Engineer: The target is a PaaI family thioesterase from Phenylobacterium sp., with this sequence: MTREEQLRAFLDRSPYLRFLGMTAGLAGDEVTSVLPFSPHLIGNTLQPSLHGGVIGAFLETTALAQLALTQPADRKPRTLDITIEYLRPGRALTTYARADLRKVGRRVANVQVEAWQETRSQPVAALRGHFILAED
The starting nanobody, numbered sequentially along its chain, is: ELQLVESGGGLVQAGGSLTVSCAASGRTSDIFLMGWSRQAPGKERELVAVITNSGNIKYADTVKGRFTISRDNAKNTLYLQMNSLKPEDTAMYYCAALILGDEPKTYWGQGTQVTVSG

Computed backbone of the complex, before any changes:
Amino acid sequence: MTREEQLRAFLDRSPYLRFLGMTAGLAGDEVTSVLPFSPHLIGNTLQPSLHGGVIGAFLETTALAQLALTQPADRKPRTLDITIEYLRPGRALTTYARADLRKVGRRVANVQVEAWQETRSQPVAALRGHFILAED
Amino acid sequence: ELQLVESGGGLVQAGGSLTVSCAASGRTSDIFLMGWSRQAPGKERELVAVITNSGNIKYADTVKGRFTISRDNAKNTLYLQMNSLKPEDTAMYYCAALILGDEPKTYWGQGTQVTVSG
């Protein structure tokens, strides 16, 4: 199974994310998550911005997708704890995210994720957290 | 470089059908997804439909069931078949393509006008 097939299989297990329009691609081993802009993702009609819950789910899923590629196909990484920082209002633009696998142990991984819209150096949100890779 | 050229816009009666197309040239093998957006006068540009290089498709709720996106990879051409057109569908329709990389970049065409009357 190729890396691209593993990623597709992971995303296919999440009907909610496909409903939101989230997709992802690979450049080498690096996942880039993509959330094309859609009006139903706006959380505030007076000041258009992305719904915070959508951004949170997008960040968390990006971490899990990147981790899944480091694991056997029958393993499902799971969230242990996360902290999300909302750094700038999300605009009516396509949103991207990439994960930084800070440490990948046997049982637990430490991951950071940044989401951005126009330039990667100006993220709109960030996630930090720990994820369970194996259960004994 | 990637270039996108839309065509097929025009005037059509409410309830009618129209297909717009988008010819892509240049870096077409690098395209991760393509899509259609539209912009009516005085309104923000809104996403209409997207299709990935693997064939996954998403539609805006306002067009679901009436519009069909498709891609001919041999011709590097993206299509939007629009059925049951309404005056609210009147807009400039833009083709877009996304290339991933260190910095993802969206390329846009110049647009094709669709006007629904009646």
């Amino acid at each position: 199974m190729t890396r691209e097939e593993q990623l597709r299989a992971f995303l296919d297990r999440s009907p909610y994310l496909r409903f939101l329009g989230m997709t992802a691609g690979l450049a080498g081993d690096e996942v880039t998550s993509v959330l094309p802009f859609s009006p139903h993702l706006i959380g505030n009609t007076l000041q258009p911005s992305l719904h915070g819950g959508v951004i949170g789910a997008f960040l968390e899923t990006t971490a899990l997708a990147q981790l899944a590629l480091t694991q056997p196909a029958d393993r499902k990484p799971r969230t242990l704890d996360i902290t999300i920082e909302y750094l700038r209002p999300g605009r009516a633009l396509t949103t991207y995210a990439r994960a930084d696998l800070r440490k990948v142990g046997r049982r637990v991984a430490n991951v950071q994720v940044e989401a951005w819209q126009e330039t990667r150096s100006q993220p709109v949100a960030a996630l930090r957290g720990h994820f369970i890779l194996a259960e004994d | 470089e990637l270039q996108l050229v839309e065509s097929g816009g025009g005037l059509v009666q409410a309830g009618g059908s129209l297909t717009v197309s988008c010819a892509a040239s240049g870096r077409t093998s690098d395209i991760f997804l393509m899509g259609w957006s539209r912009q009516a006068p005085g309104k923000e540009r809104e996403l209409v439909a997207v299709i990935t290089n693997s064939g996954n498709i998403k539609y805006a709720d306002t067009v679901k069931g009436r519009f069909t996106i498709s891609r001919d990879n041999a011709k590097n051409t993206l299509y939007l078949q629009m059925n049951s057109l309404k005056p609210e569908d009147t807009a400039m329709y833009y083709c877009a393509a996304l290339i991933l990389g260190d910095e993802p970049k969206t390329y846009w065409g110049q647009g094709t006008q669709v006007t629904v009357s009646g």

Analyst: All the structures and outcomes here are computed predictions, untested by experiment.

Engineer: How does glutamate in place of the binder's Gly101 compare with the starting design in affinity?

Analyst: It is predicted to fall short. Gly101, in CDR3, forms a backbone hydrogen bond with the target's Arg98, whereas the glutamate design has no reliable pose. Despite the arginine's opposite charge, this spot may need glycine's small size or flexibility. The starting design remains the running best.

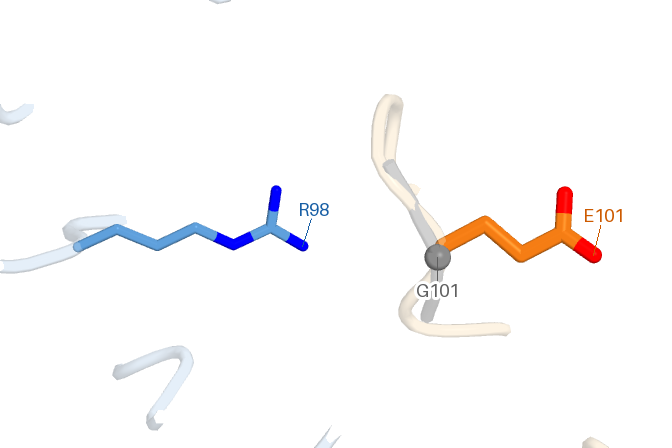
Glutamate in place of Gly101 near the target's Arg98, with the old residue gray, the new one orange and target residues blue. Only one of the repeated predictions is pictured each time, with dashes for its possible hydrogen bonds; only those that persist from model to model count as bonds in the text.

Engineer: Would tyrosine in place of Ser54, in CDR2, hurt the binder's grip?

Analyst: No, it is predicted to improve it. Serine only grazes Arg8 on a target helix. Tyrosine lies against that arginine and hydrogen-bonds to the target's Thr23, so its long ring and hydroxyl probably bridge a gap that serine cannot. Tyr54 is carried forward.

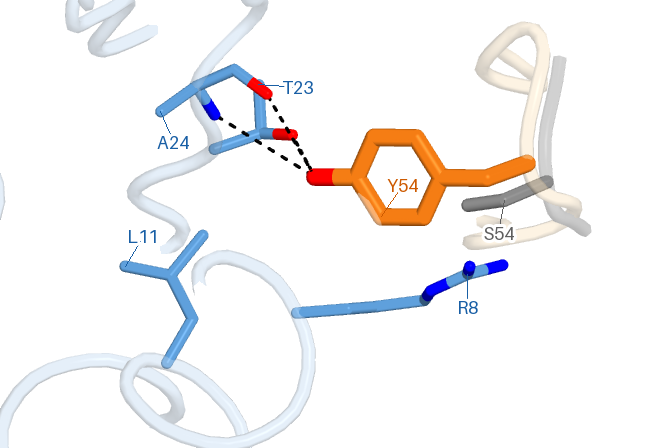
Tyrosine in place of Ser54, with the target's Arg8, Leu11, Thr23 and Ala24.

Engineer: Briefly, how does arginine in place of Glu103, in CDR3, change binding?

Analyst: It sharply erodes predicted binding. Glu103 sits at the edge of the target loop holding Glu118, Thr119 and Arg120, and with arginine no dependable pose emerges. Extra bulk or repulsion from Arg120 could be responsible. Glu103 stays.

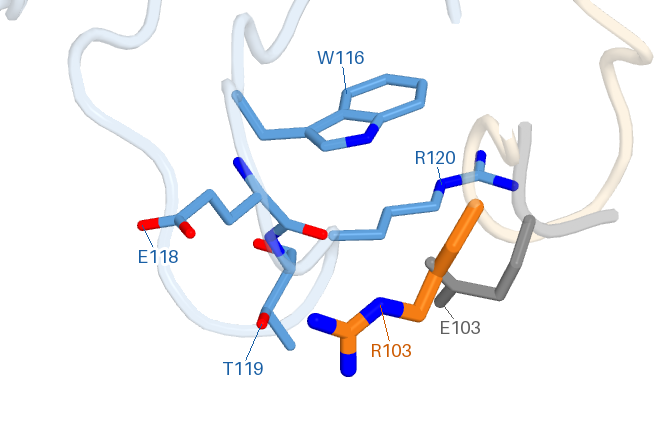
Arginine in place of Glu103, overlaid on the earlier pose beside the target's Trp116, Glu118, Thr119 and Arg120.

Engineer: Is the design with methionine in place of Pro104, also in CDR3, a poorer binder than the running best?

Analyst: Yes, a far poorer one in the predictions. Proline nestles against the target's aromatic Tyr96 and Trp116, while the methionine design cannot be placed with confidence. The compact ring probably both fits that surface and stiffens the loop, so Pro104 is kept.

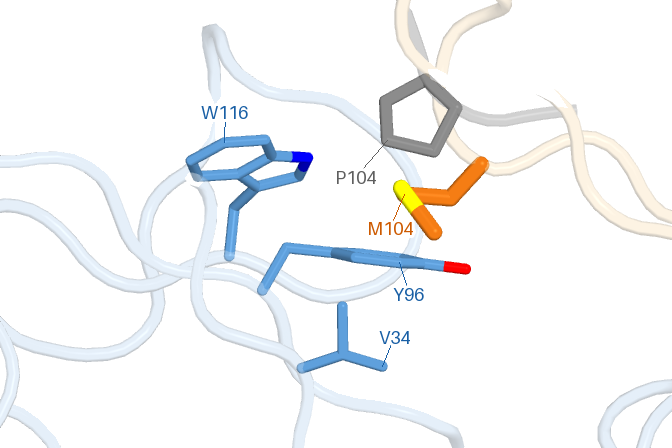
Methionine in place of Pro104, overlaid on the earlier pose near the target's Val34, Tyr96 and Trp116.

Engineer: What happens to binding with asparagine in place of Lys58, in CDR2?

Analyst: It is expected to go up. In the starting design, Lys58 hydrogen-bonds to the backbone of the target's Phe19, but in the running best it merely brushes Gly21. Asparagine lightly touches the target's Arg18 and Gly21. Such faint contacts do not explain the gain, though removing a positive charge near Arg18 may help. Asn58 joins the running best.

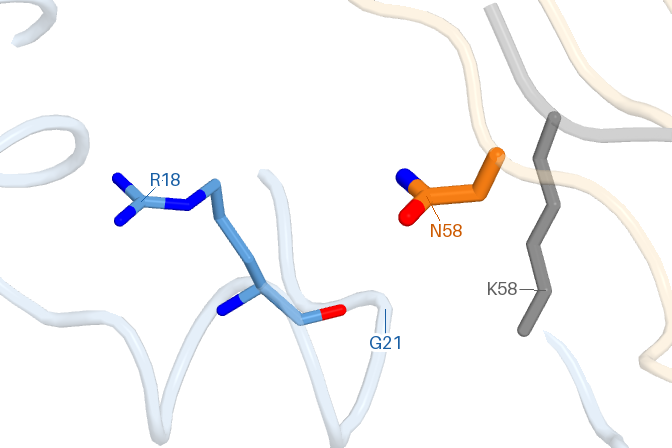
Asparagine in place of Lys58, with the target's Arg18 and Gly21.

Engineer: How does a binder with serine in place of Tyr54 and isoleucine in place of CDR3's Leu98 compare with the running best?

Analyst: Its computed affinity falls short. Serine gives up the packing against the target's Arg8 and the bond to Thr23, while isoleucine keeps the target's Tyr96 but loses Val34. The binder's Leu47 gains contact with the target's Phe37, and its Thr106 bonds to Tyr96, without making up the difference. Losing tyrosine plausibly hurts, given its earlier benefit, but this design does not separate the mutations. Neither is kept.

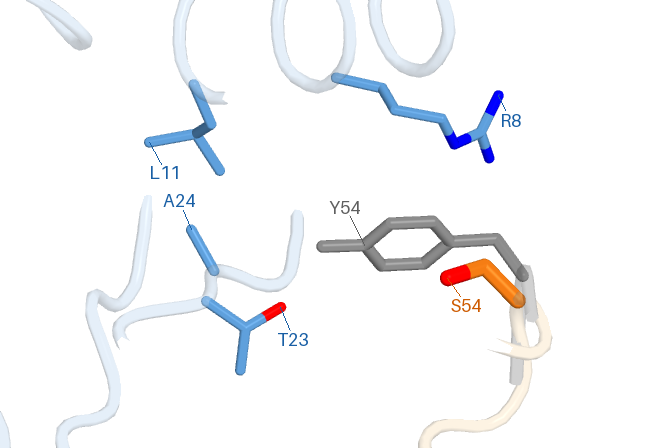
Serine in place of Tyr54, with the target's Arg8, Leu11, Thr23 and Ala24.

Engineer: Would threonine in place of Asn56, in CDR2, loosen the binder's grip?

Analyst: No, predicted binding holds about steady. Neither residue has a lasting target contact in this comparison. The binder's Tyr54 loses its hydrogen bond to the target's Thr23, which suggests that bond is dispensable. The running best keeps Asn56.

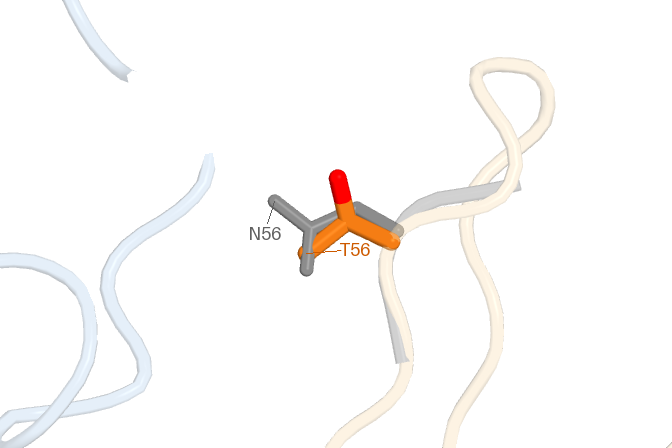
Threonine in place of Asn56, with no target residue near enough to show.

Engineer: How do glutamine in place of Leu33, in CDR1, and glutamate in place of Thr106, in CDR3, change binding?

Analyst: Together they boost modelled binding. Leu33 only skims the target's Thr23 and Val34, and Thr106 scarcely reaches its Tyr96. Now Gln33 hydrogen-bonds to Thr23, and Glu106 to the target's Thr94. The binder's Glu46, Leu47 and Tyr54 also settle against the target's Pro39, Pro36 and Glu4, respectively, although Tyr54 loses its bond to Thr23, and the binder's Glu103 its bond to the target's Arg120 backbone. Polar partners probably suit these threonines, but neither mutation can take the credit alone. Both are carried forward.

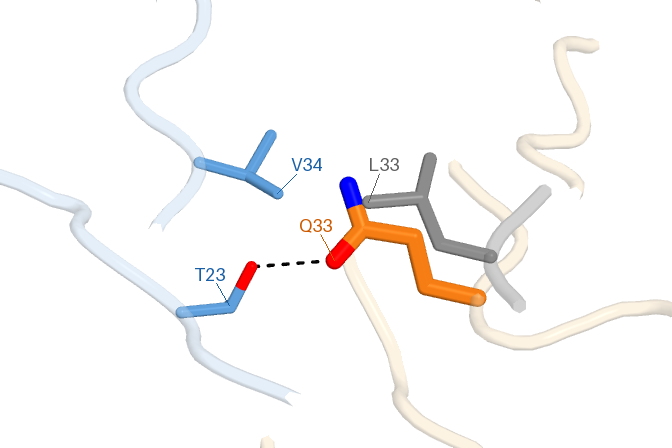
Glutamine in place of Leu33, with the target's Thr23 and Val34.

Engineer: Does proline in place of Gly55, in CDR2, make a poorer binder?

Analyst: No, it is predicted to be roughly equivalent. Glycine has no stable contact, whereas the proline's backbone hydrogen-bonds to the target's Arg8. Meanwhile the binder's Tyr54 loses its packing against the target's Gly25, so gain and loss may cancel. Gly55 stays.

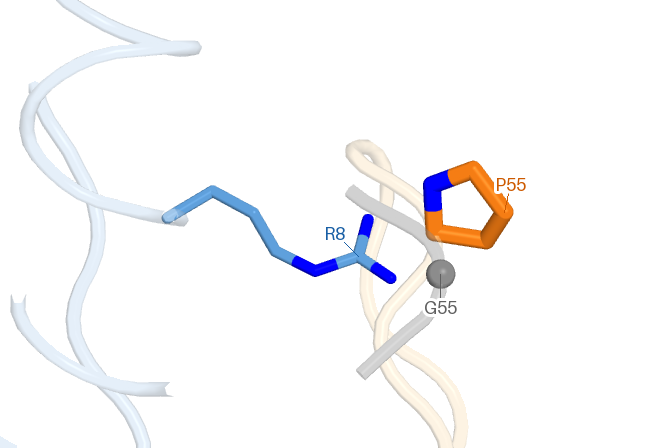
Proline in place of Gly55, with the target's Arg8.

Engineer: What happens with tyrosine in place of the binder's Gln33 and threonine in place of its Leu100, in CDR3?

Analyst: Binding is expected to drop steeply. In the running best, Gln33 bonds to the target's Thr23, and Leu100 covers the target's strand residues Gly25 and Thr32. The new design has no trustworthy pose. Tyrosine may crowd its site, or the smaller, more polar threonine may cover the strands poorly, but the effects cannot be separated. Both mutations are dropped.

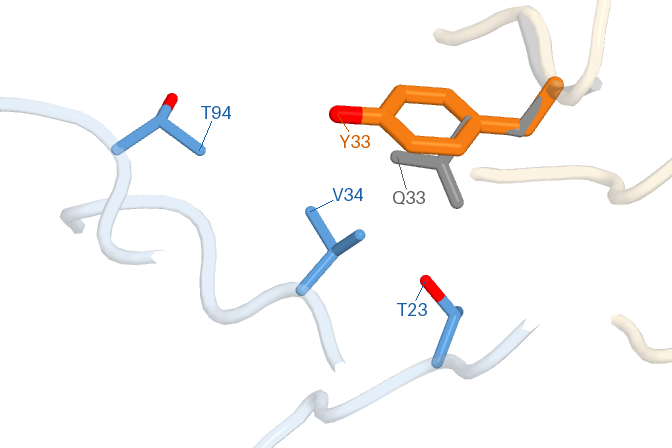
Tyrosine in place of Gln33, overlaid on the earlier pose near the target's Thr23, Val34 and Thr94.

Engineer: How does a binder with asparagine in place of Gln33 and valine in place of Tyr54 compare with the running best?

Analyst: It falls far short in predicted affinity. Asparagine, a carbon shorter than glutamine, hardly reaches the target's Thr23 and loses the hydrogen bond. Valine retains a backbone bond to the target's Arg8, but lacks tyrosine's packing against Glu4 and Gly25 and its bond to the Leu26 backbone. Lost reach at either position could explain the result. Gln33 and Tyr54 remain.

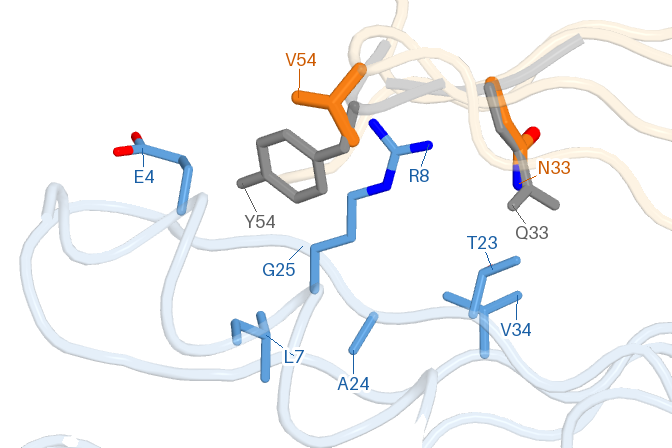
Valine in place of Tyr54 and asparagine in place of Gln33, with target residues including Glu4, Arg8, Thr23 and Gly25.

Engineer: Would isoleucine in place of Leu98, on its own, hurt the binder's grip?

Analyst: No, the modelled grip improves. Leucine rests against the target's Val34 and Tyr96, and isoleucine against Tyr96 alone. Elsewhere, the binder's Gln33 now presses against the target's Thr23, and its Glu103 regains the bond to the Arg120 backbone. Branching nearer the backbone may subtly reseat the loops. Ile98 enters the running best, so a mutation from a losing pair can still help alone in a different background.

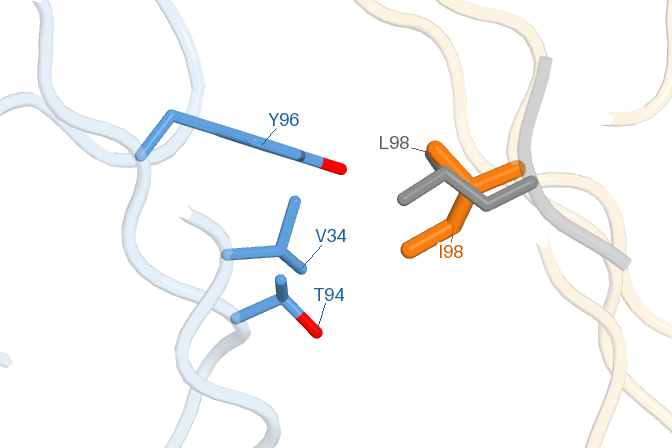
Isoleucine in place of Leu98, with the target's Val34, Thr94 and Tyr96.

Engineer: How does serine in place of the binder's Glu103 change binding?

Analyst: It leaves predicted binding about as is. The bond to the target's Arg120 backbone disappears, serine finds no lasting partner, and the binder's Ile98 loses its packing against the target's Tyr96. The contacts do not explain why this costs so little. Glu103 is retained.

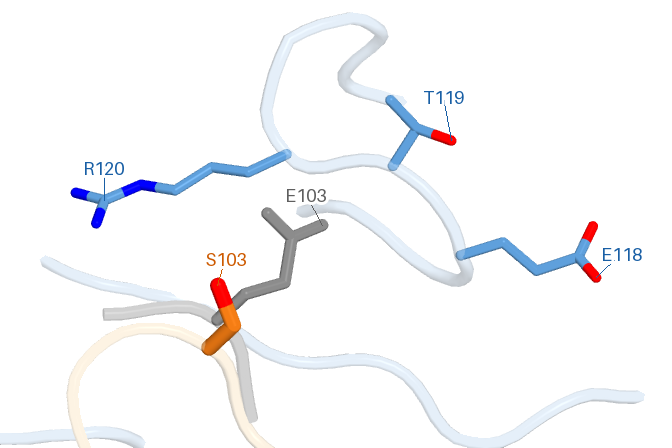
Serine in place of Glu103, with the target's Glu118, Thr119 and Arg120.

Engineer: Is the binder poorer with aspartate in place of its Gly101 as well as serine in place of Glu103?

Analyst: Yes, it is predicted to be poorer. Aspartate preserves the backbone bond to the target's Arg98, and the Arg120 and Tyr96 contacts are lost just as with serine alone. Since that design is about neutral, aspartate is the likelier cause, though the contacts do not show why. Like glutamate, it may add unwelcome bulk or charge, or restrict the loop. The running best is unchanged.

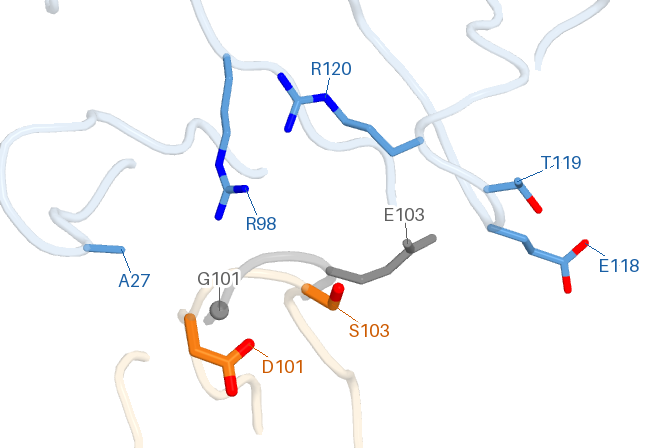
Aspartate in place of Gly101 and serine in place of Glu103, with the target's Ala27, Arg98, Glu118, Thr119 and Arg120.

Engineer: What happens with threonine in place of the binder's Gln33 and isoleucine in place of its Pro104?

Analyst: Computed binding goes down by a large margin. The mutations remove the amide that engages the target's Thr23 and the ring that meets its Tyr96 and Trp116, and no convincing pose results. This fits the outcome with methionine at position 104, but threonine may contribute too. Neither is adopted.

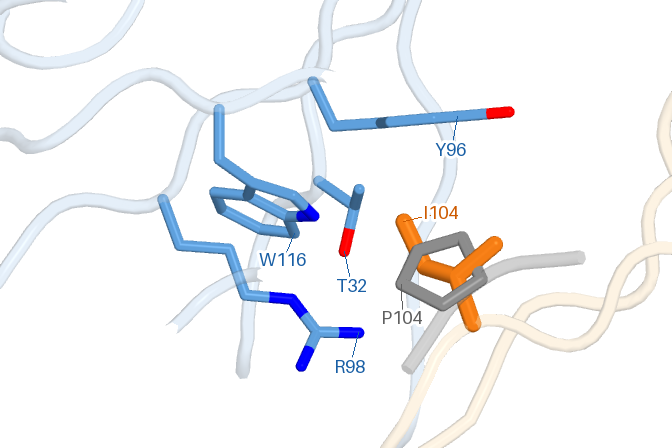
Isoleucine in place of Pro104, overlaid on the earlier pose near the target's Thr32, Tyr96, Arg98 and Trp116.

Engineer: Which design is best overall?

Analyst: The one carrying Gln33, Tyr54, Asn58, Ile98 and Glu106. Its interface is modelled with confidence, and it is predicted to bind far better than the starting design. Its sequence is: ELQLVESGGGLVQAGGSLTVSCAASGRTSDIFQMGWSRQAPGKERELVAVITNYGNINYADTVKGRFTISRDNAKNTLYLQMNSLKPEDTAMYYCAAIILGDEPKEYWGQGTQVTVSG

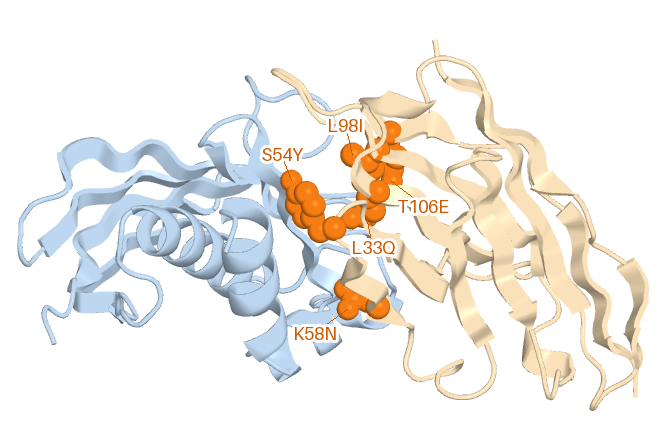
The whole final complex, with the target pale blue, the binder pale orange and side chains that differ from the start as orange spheres.

Engineer: What does this target want from a binder?

Analyst: The predictions favor nonpolar cover for its strands. The binder's Phe32 lies over the target's Thr23 to Gly25, Leu100 over Gly25 and Thr32, Ile98 against Tyr96, and Pro104 against Tyr96 and Trp116. A long aromatic side chain, Tyr54, extends that cover to a target helix.

They also favor polar partners for the target's Thr23 and Thr94, supplied as a pair by Gln33 and Glu106, and asparagine over lysine at binder position 58. The backbones of the binder's Gly101 and Asp102 hold the target's Arg98.

Binder positions 55 and 56 tolerate the mutations tried, and 103 accepts serine. The predictions argue against acidic residues at 101, arginine at 103, replacing Pro104 or shrinking Tyr54. Replacing Gln33 or Leu100 also looks risky, though that evidence comes only from paired mutations.